# Reviewing a nanobody against a bacterial DUF2185 domain-containing protein

A loop phenylalanine stands out in the site on this bacterial DUF2185 domain-containing protein: the starting nanobody surrounds it with both CDR1 and framework side chains. All structures and outcomes here are computed predictions, and none comes from an assay.

Target sequence: MLRRVTKLNSERRKDDSWPFRDPPEVAVFISKKILSGEEWIYCVTHDADDGAWQFHPASGFISEDDVSIVSLRTVYQLDPSIESLVDLPLGHMAWRETQRNSWEIQKNET

Starting nanobody: DVQLVESGGGVVQPGGSLRLSCVASGYISFINYVGWYRQAPGKEREKVAHIRTFLNIKYADSAKGRFTISRDESKNTVYLQMNSLRPEDTAAYYCRARQPPPGEDYWGQGTLVTVSS

This is the structural model for those sequences.
Amino acid sequence: MLRRVTKLNSERRKDDSWPFRDPPEVAVFISKKILSGEEWIYCVTHDADDGAWQFHPASGFISEDDVSIVSLRTVYQLDPSIESLVDLPLGHMAWRETQRNSWEIQKNET
Amino acid sequence: DVQLVESGGGVVQPGGSLRLSCVASGYISFINYVGWYRQAPGKEREKVAHIRTFLNIKYADSAKGRFTISRDESKNTVYLQMNSLRPEDTAAYYCRARQPPPGEDYWGQGTLVTVSS
């Protein structure tokens, strides 16, 4: 995908085009299976308790050994479709039936 | 649909321990909430503990320090370890789960815990 040309042309730094309010360096939780490419991002939570972002596959329960901590930038580079979730409120989650579907958003019950 | 089956209830003396199990089966995509609830005779159902996504565990005040929720992902099972049991813990205990797509809560049939001297 070719970005639109600007007068100055140089590729914008990722920080300059960063879509989230959270800094790119913020630590987030993600499944190792998503990082390896074995699975795709099925469900995203934005936790009310601590503001954490979590990225999960459709894999039933998640084991502690399946979880990695990475930067939000890493997840964005892996799957830019999460840009649609920049306004996902605290205490909410987003899920989708397939990787091509639009996100469905709902409040996470406490 | 997800099916939940609780087990591990029984009769125990005050100060005793029991471990309840909730086994999930059926169509499982991503269970993002499991809670333990209880209902004593003549009382409303109340939450005891829940486990959500990674690192999100909460307990009712009545359970703190005595009960521990945990899970074994390889068995699609959530546990409630109940220690230092008291007569007021006597109740039917129910497991509740949620998963995307959002919809109905899934409930088990319950397991009975009786704490009597």

Numbering is sequential along each chain, with no antibody scheme. The phenylalanine is target F61. Nearby, binder F30 meets target Y42, binder F54 meets target F29 and V67, and CDR3 reaches target W95 and E109. Each variant edits the incumbent, the best binder so far, and is compared with it.

## F to D at position 30

Binder F30, in CDR1, rests against target Y42, C43, H56 and I62. Computationally, the variant binds less well than the incumbent, and F30 stays. No reliable pose emerges, but a short, charged side chain probably suits this largely nonpolar patch poorly.

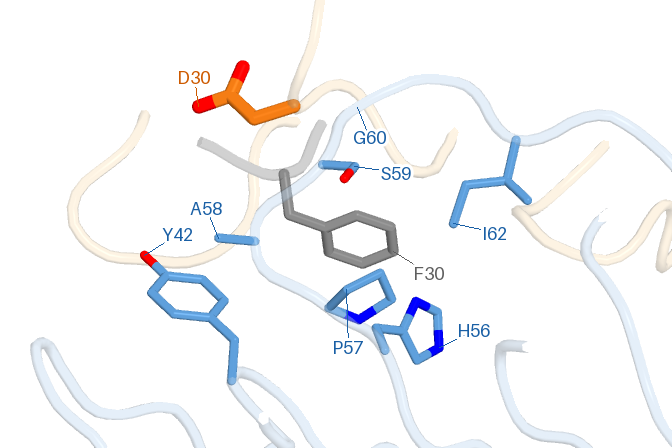
F to D at position 30, with the old side chain gray, the new one orange and target residues, including Y42, H56 and I62, blue. In every panel, a dashed line is a polar contact in that particular model; the text counts only contacts that most of the models share.

## S to R at position 29, P to A at position 101

Binder S29 hydrogen-bonds to target Y42 and pairs backbones with target S59 and G60, while P101 in CDR3 lies against target W95. For predicted binding, the pair is strongly beneficial and becomes the incumbent.

R29 forms a salt bridge with target E97, A101 still meets W95, and binder I31 gains a backbone hydrogen bond to G60. A better fit of either loop could contribute, and this variant cannot separate them.

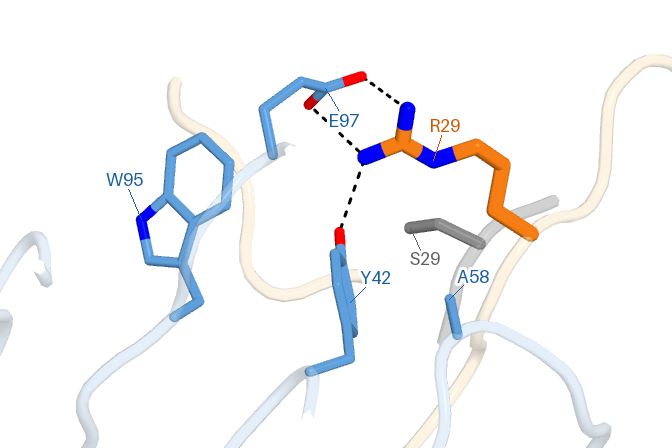
S to R at position 29, with target Y42, A58, W95 and E97.

## I to A at position 28, F to D at position 30

Binder I28 grazes target G60, and F30 contacts target Y42, C43, H56 and G60. Should both edits be made, recognition is predicted to deteriorate sharply, so neither is kept. The pose is uncertain. Aspartate is again suspect, though the alanine's share is unknown.

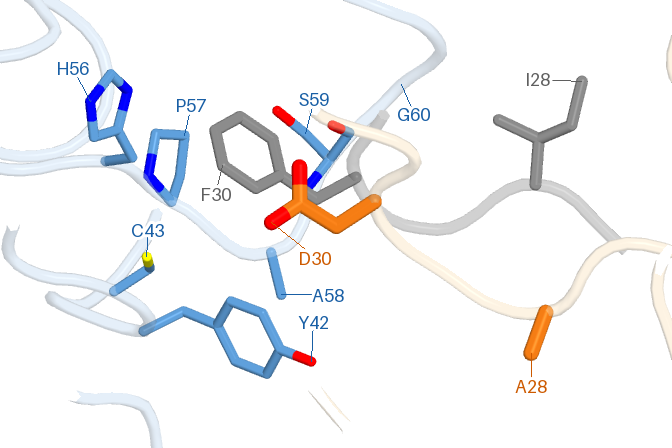
I to A at position 28 and F to D at position 30, with target Y42, H56 and G60.

## I to L at position 31, F to K at position 54

Binder I31 touches target F61 and pairs backbones with its neighbors G60 and I62. F54, in CDR2, nestles among target F29, I30, Q54, H56 and V67. Looking at these edits, the computed verdict is highly unfavorable, and both are dropped.

The variant cannot be placed reliably. Burying lysine among hydrophobic residues is plausibly costly, but leucine may also disturb the backbone pairing.

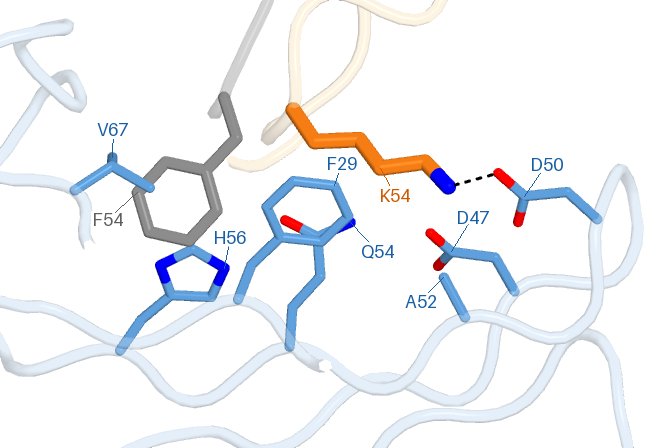
F to K at position 54, with target F29, Q54, H56 and V67.

## G to K at position 103

Binder G103, in CDR3, has no consistent target contact. Computationally, the lysine variant binds unfavorably compared with the incumbent, which stands.

K103 reaches target Q106 and forms a salt bridge with target E109. However, binder K58 loses its bridge to target D49, and binder P100 leaves target W95. These losses may outweigh the new charge pair.

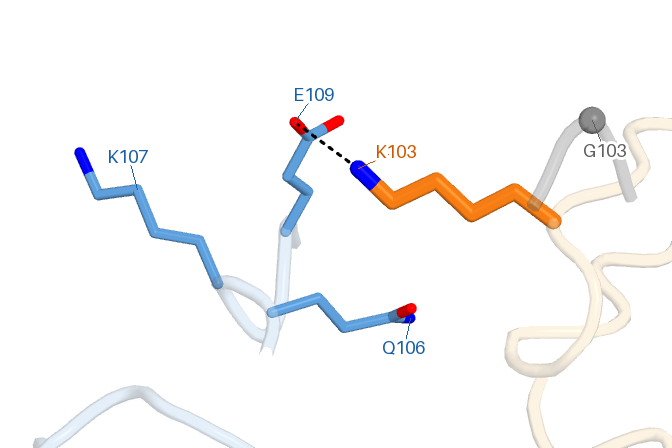
G to K at position 103, with target Q106, K107 and E109.

## N to I at position 32, P to F at position 100

Binder N32 brushes target I62 and M93. P100 sits against target Y42, C43, M93 and W95. For modelled binding, the pair is severely detrimental and is discarded. Without a dependable pose the cause is unclear, though phenylalanine may crowd a space that compact proline fits.

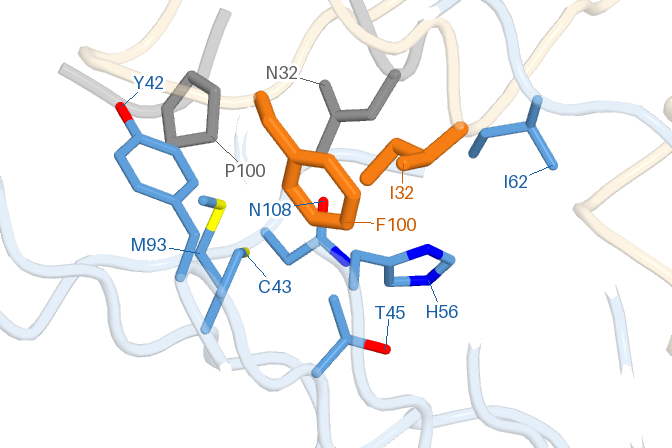
N to I at position 32 and P to F at position 100, with target Y42, I62 and M93.

## F to I at position 30

Binder F30 lies against target Y42, C43, H56 and G60. Should isoleucine replace it, recognition is expected to deteriorate, so F30 remains.

The isoleucine touches target Y42, H56 and I62 but misses C43, and binder P102 loses target W95. Hydrophobicity alone seems insufficient, perhaps because a flat ring fits the aromatic neighbors better.

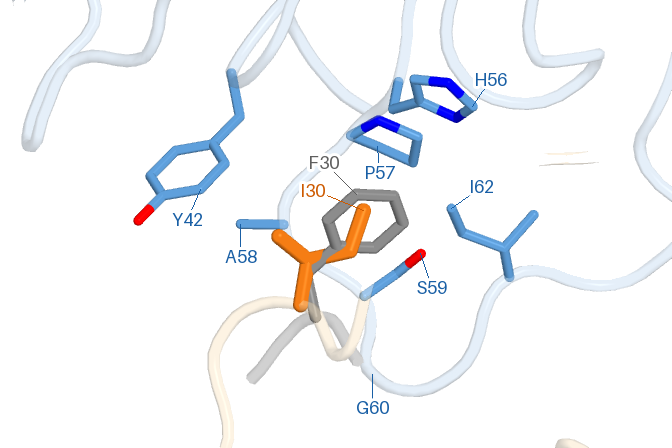
F to I at position 30, with target Y42, H56 and I62.

## A to P at position 101

Binder A101 contacts target W95, and this edit restores the starting residue. The predicted binding verdict is unfavorable, and alanine is retained.

P101 still meets W95, but binder P102 no longer does. This isolates a benefit of alanine, possibly because its freer backbone lets CDR3 settle against the tryptophan.

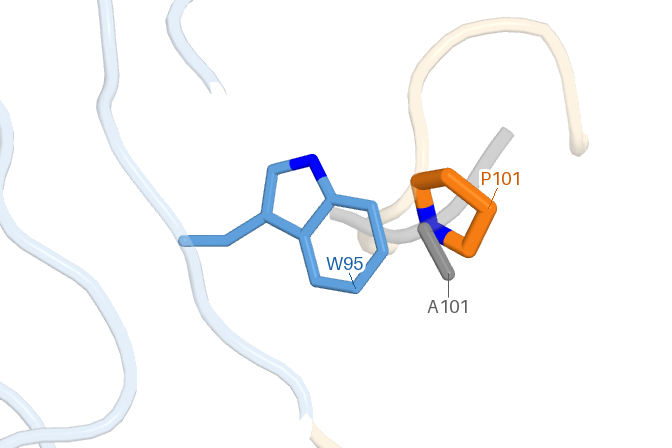
A to P at position 101, with target W95.

## F to I at position 30, R to E at position 98

Binder F30 occupies the patch around target Y42, while R98 in CDR3 skims target K107 and E109. Computationally, this variant binds less well, leaving the incumbent in place.

The isoleucine contacts target Y42, C43, H56 and I62, and E98 sits close to the likewise negative E109. Repulsion is plausible, but isoleucine is already unfavorable alone.

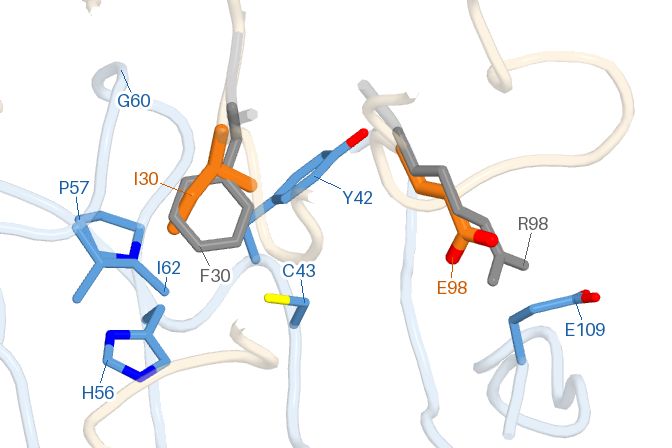
F to I at position 30 and R to E at position 98, with target Y42, H56 and E109.

## R to K at position 52

Binder R52, in CDR2, makes only glancing contact with target I62, N108, E109 and T110. For predicted binding, lysine is beneficial, and this variant becomes the incumbent.

K52 merely grazes T110, so the contacts do not explain the gain. A slimmer cation may be easier to accommodate.

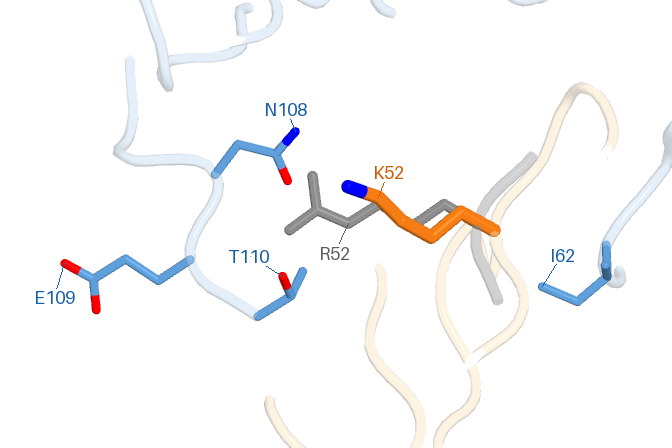
R to K at position 52, with target I62, N108, E109 and T110.

## G to K at position 103, alongside K52

Binder G103 now lightly touches target Q106. Should lysine be introduced here, recognition is predicted to deteriorate greatly, so glycine stays.

K103 again bridges to target E109, but binder I28 loses its packing against target G60, and binder R29 loses its backbone pairing there. In both backgrounds, the lysine seems to gain its salt bridge at the expense of contacts elsewhere.

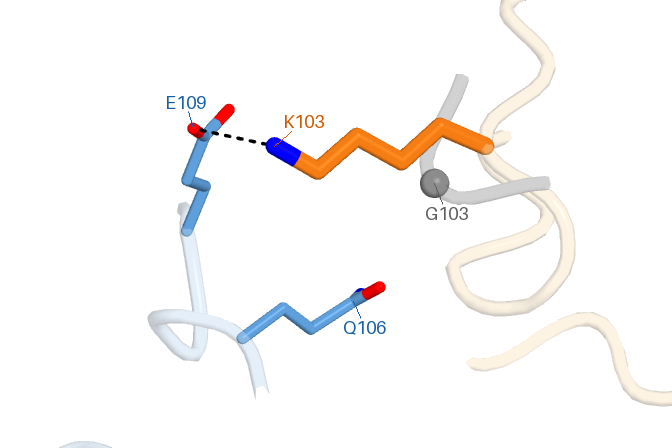
G to K at position 103, with target Q106 and E109.

## T to G at position 53, N to H at position 56

In CDR2, binder T53 skims target Q54, H56, I62 and S63, and binder N56 has no stable partner. Looking at this pair, the computed verdict is highly favorable, and both edits enter the incumbent.

Binder H56 hydrogen-bonds to target D47 and lies against the acidic cluster of D47, D49 and D50. Binder K52 takes over the D49 salt bridge from binder K58 and bonds to the backbone of target E109. Histidine plausibly suits these carboxylates as a hydrogen-bond donor, while glycine may let the loop adjust. Neither edit is isolated.

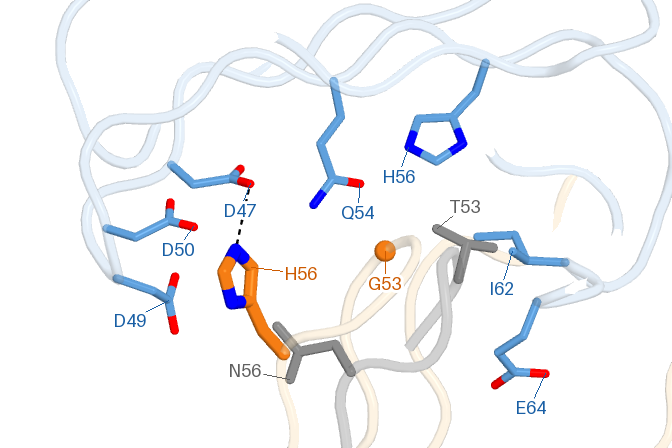
T to G at position 53 and N to H at position 56, with target D47, D49, D50 and Q54.

## H to N at position 56, A to P at position 101

Binder H56 engages the target's acidic cluster, and A101 touches target W95. Computationally, the double reversion binds far less well than the incumbent and is rejected.

N56 hydrogen-bonds to target D49 without the histidine's packing, and P101 only brushes target Y42 and W95. Both losses may matter, but proline is unfavorable alone, so the histidine's contribution remains uncertain.

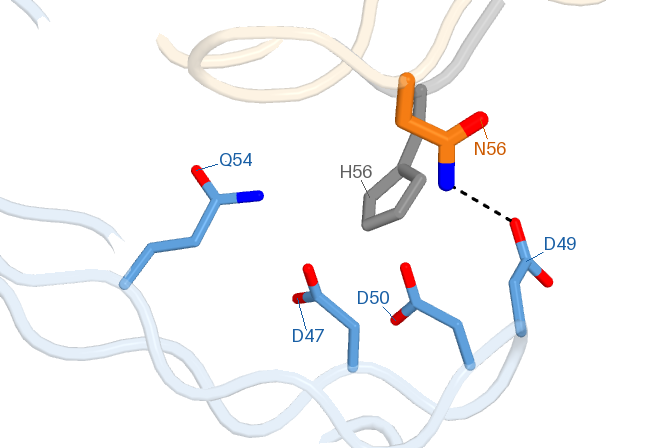
H to N at position 56, with target D47, D49, D50 and Q54.

## R to Q at position 29

Binder R29 contacts target Y42 and A58, bridges to target E97 and pairs backbones with target S59 and G60. For modelled binding, glutamine is about neutral, and the incumbent keeps arginine.

Q29 preserves the backbone pairing and hydrogen-bonds to E97, suggesting that a positive charge is dispensable here.

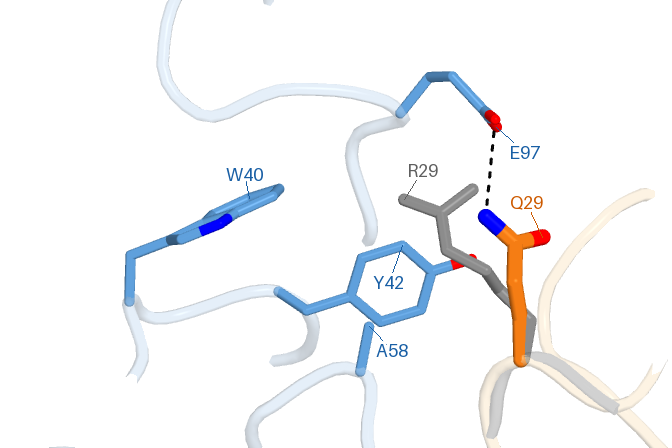
R to Q at position 29, with target W40, Y42, A58 and E97.

## F to Y at position 30, R to Y at position 96

Binder F30 meets target Y42, C43, H56 and I62, while R96 in CDR3 forms a salt bridge with target E109. Should both become tyrosine, recognition is expected to deteriorate sharply, so neither edit is adopted.

Y30 keeps those partners and adds a hydrogen bond to target H56. Y96 has no lasting target contact, and binder K52 loses its bridge to target D49. Lost charge pairing is a likely cause, though a cost from the hydroxyl of Y30 cannot be excluded.

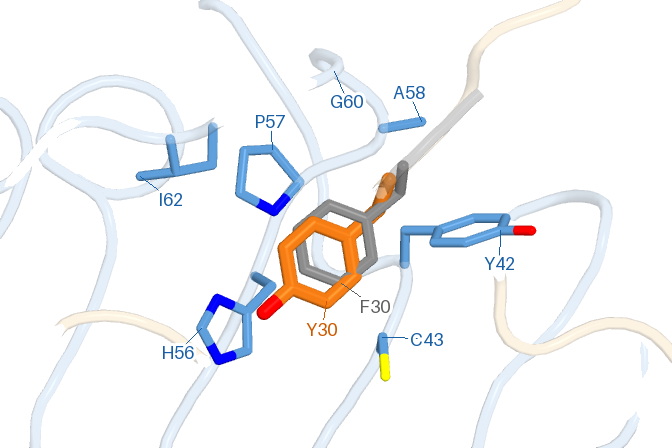
F to Y at position 30, with target Y42, C43, H56 and I62.

## Y to R at position 33

Binder Y33, in CDR1, leans on target E109. For arginine, the predicted binding verdict is unfavorable, and tyrosine stays.

R33 bonds to the E109 backbone and touches target T110, but binder K47, K52 and R96 lose polar contacts with these same residues. The added cation probably competes with those already holding the target's C-terminal tail.

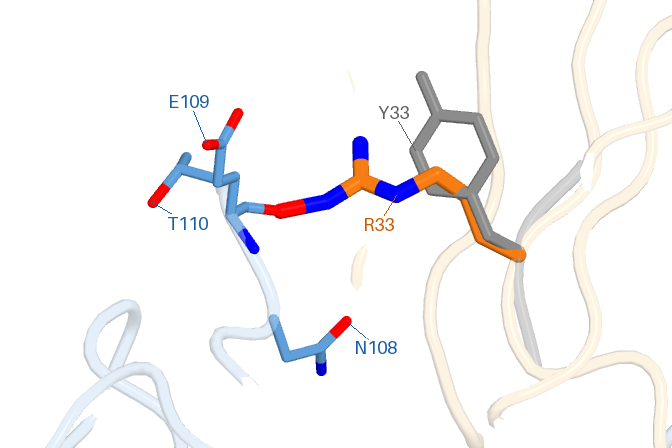
Y to R at position 33, with target N108, E109 and T110.

## The resulting design and what the target favors

The best design is predicted to bind far better than the start, with a confidently modelled interface. It carries S to R at position 29, R to K at position 52, T to G at position 53, N to H at position 56 and P to A at position 101.

Final nanobody: DVQLVESGGGVVQPGGSLRLSCVASGYIRFINYVGWYRQAPGKEREKVAHIKGFLHIKYADSAKGRFTISRDESKNTVYLQMNSLRPEDTAAYYCRARQPAPGEDYWGQGTLVTVSS

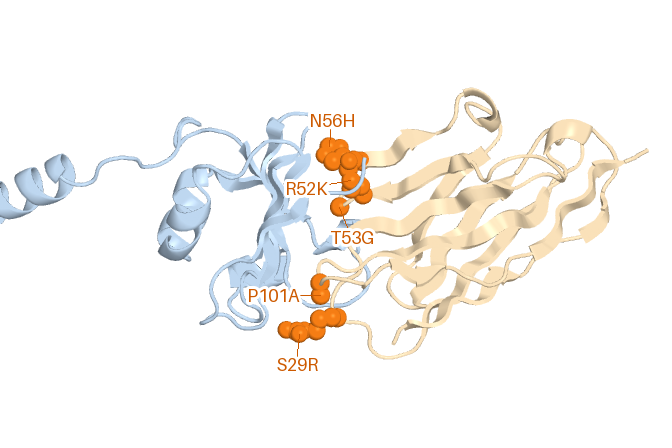
The final complex, with the target pale blue, the binder pale orange and side chains that differ from the start as orange spheres.

The predictions favor a binder whose CDR1 backbone pairs with target S59 and G60 while binder I31 and the framework enclose target F61. They prefer phenylalanine to isoleucine or aspartate at binder position 30, and accept arginine or glutamine at position 29. Alanine is preferred to proline at position 101, against target W95. Aromatic F54 and compact P100 also appear worth keeping in the binder, although each is tested only alongside another edit.

Facing the target's acidic regions, the predictions favor binder K52, the G53 and H56 pair, Y33 and, less certainly, R96. They discourage charges in the nonpolar patches, and extra cations at binder positions 33 and 103, where new contacts with target E109 come with losses elsewhere.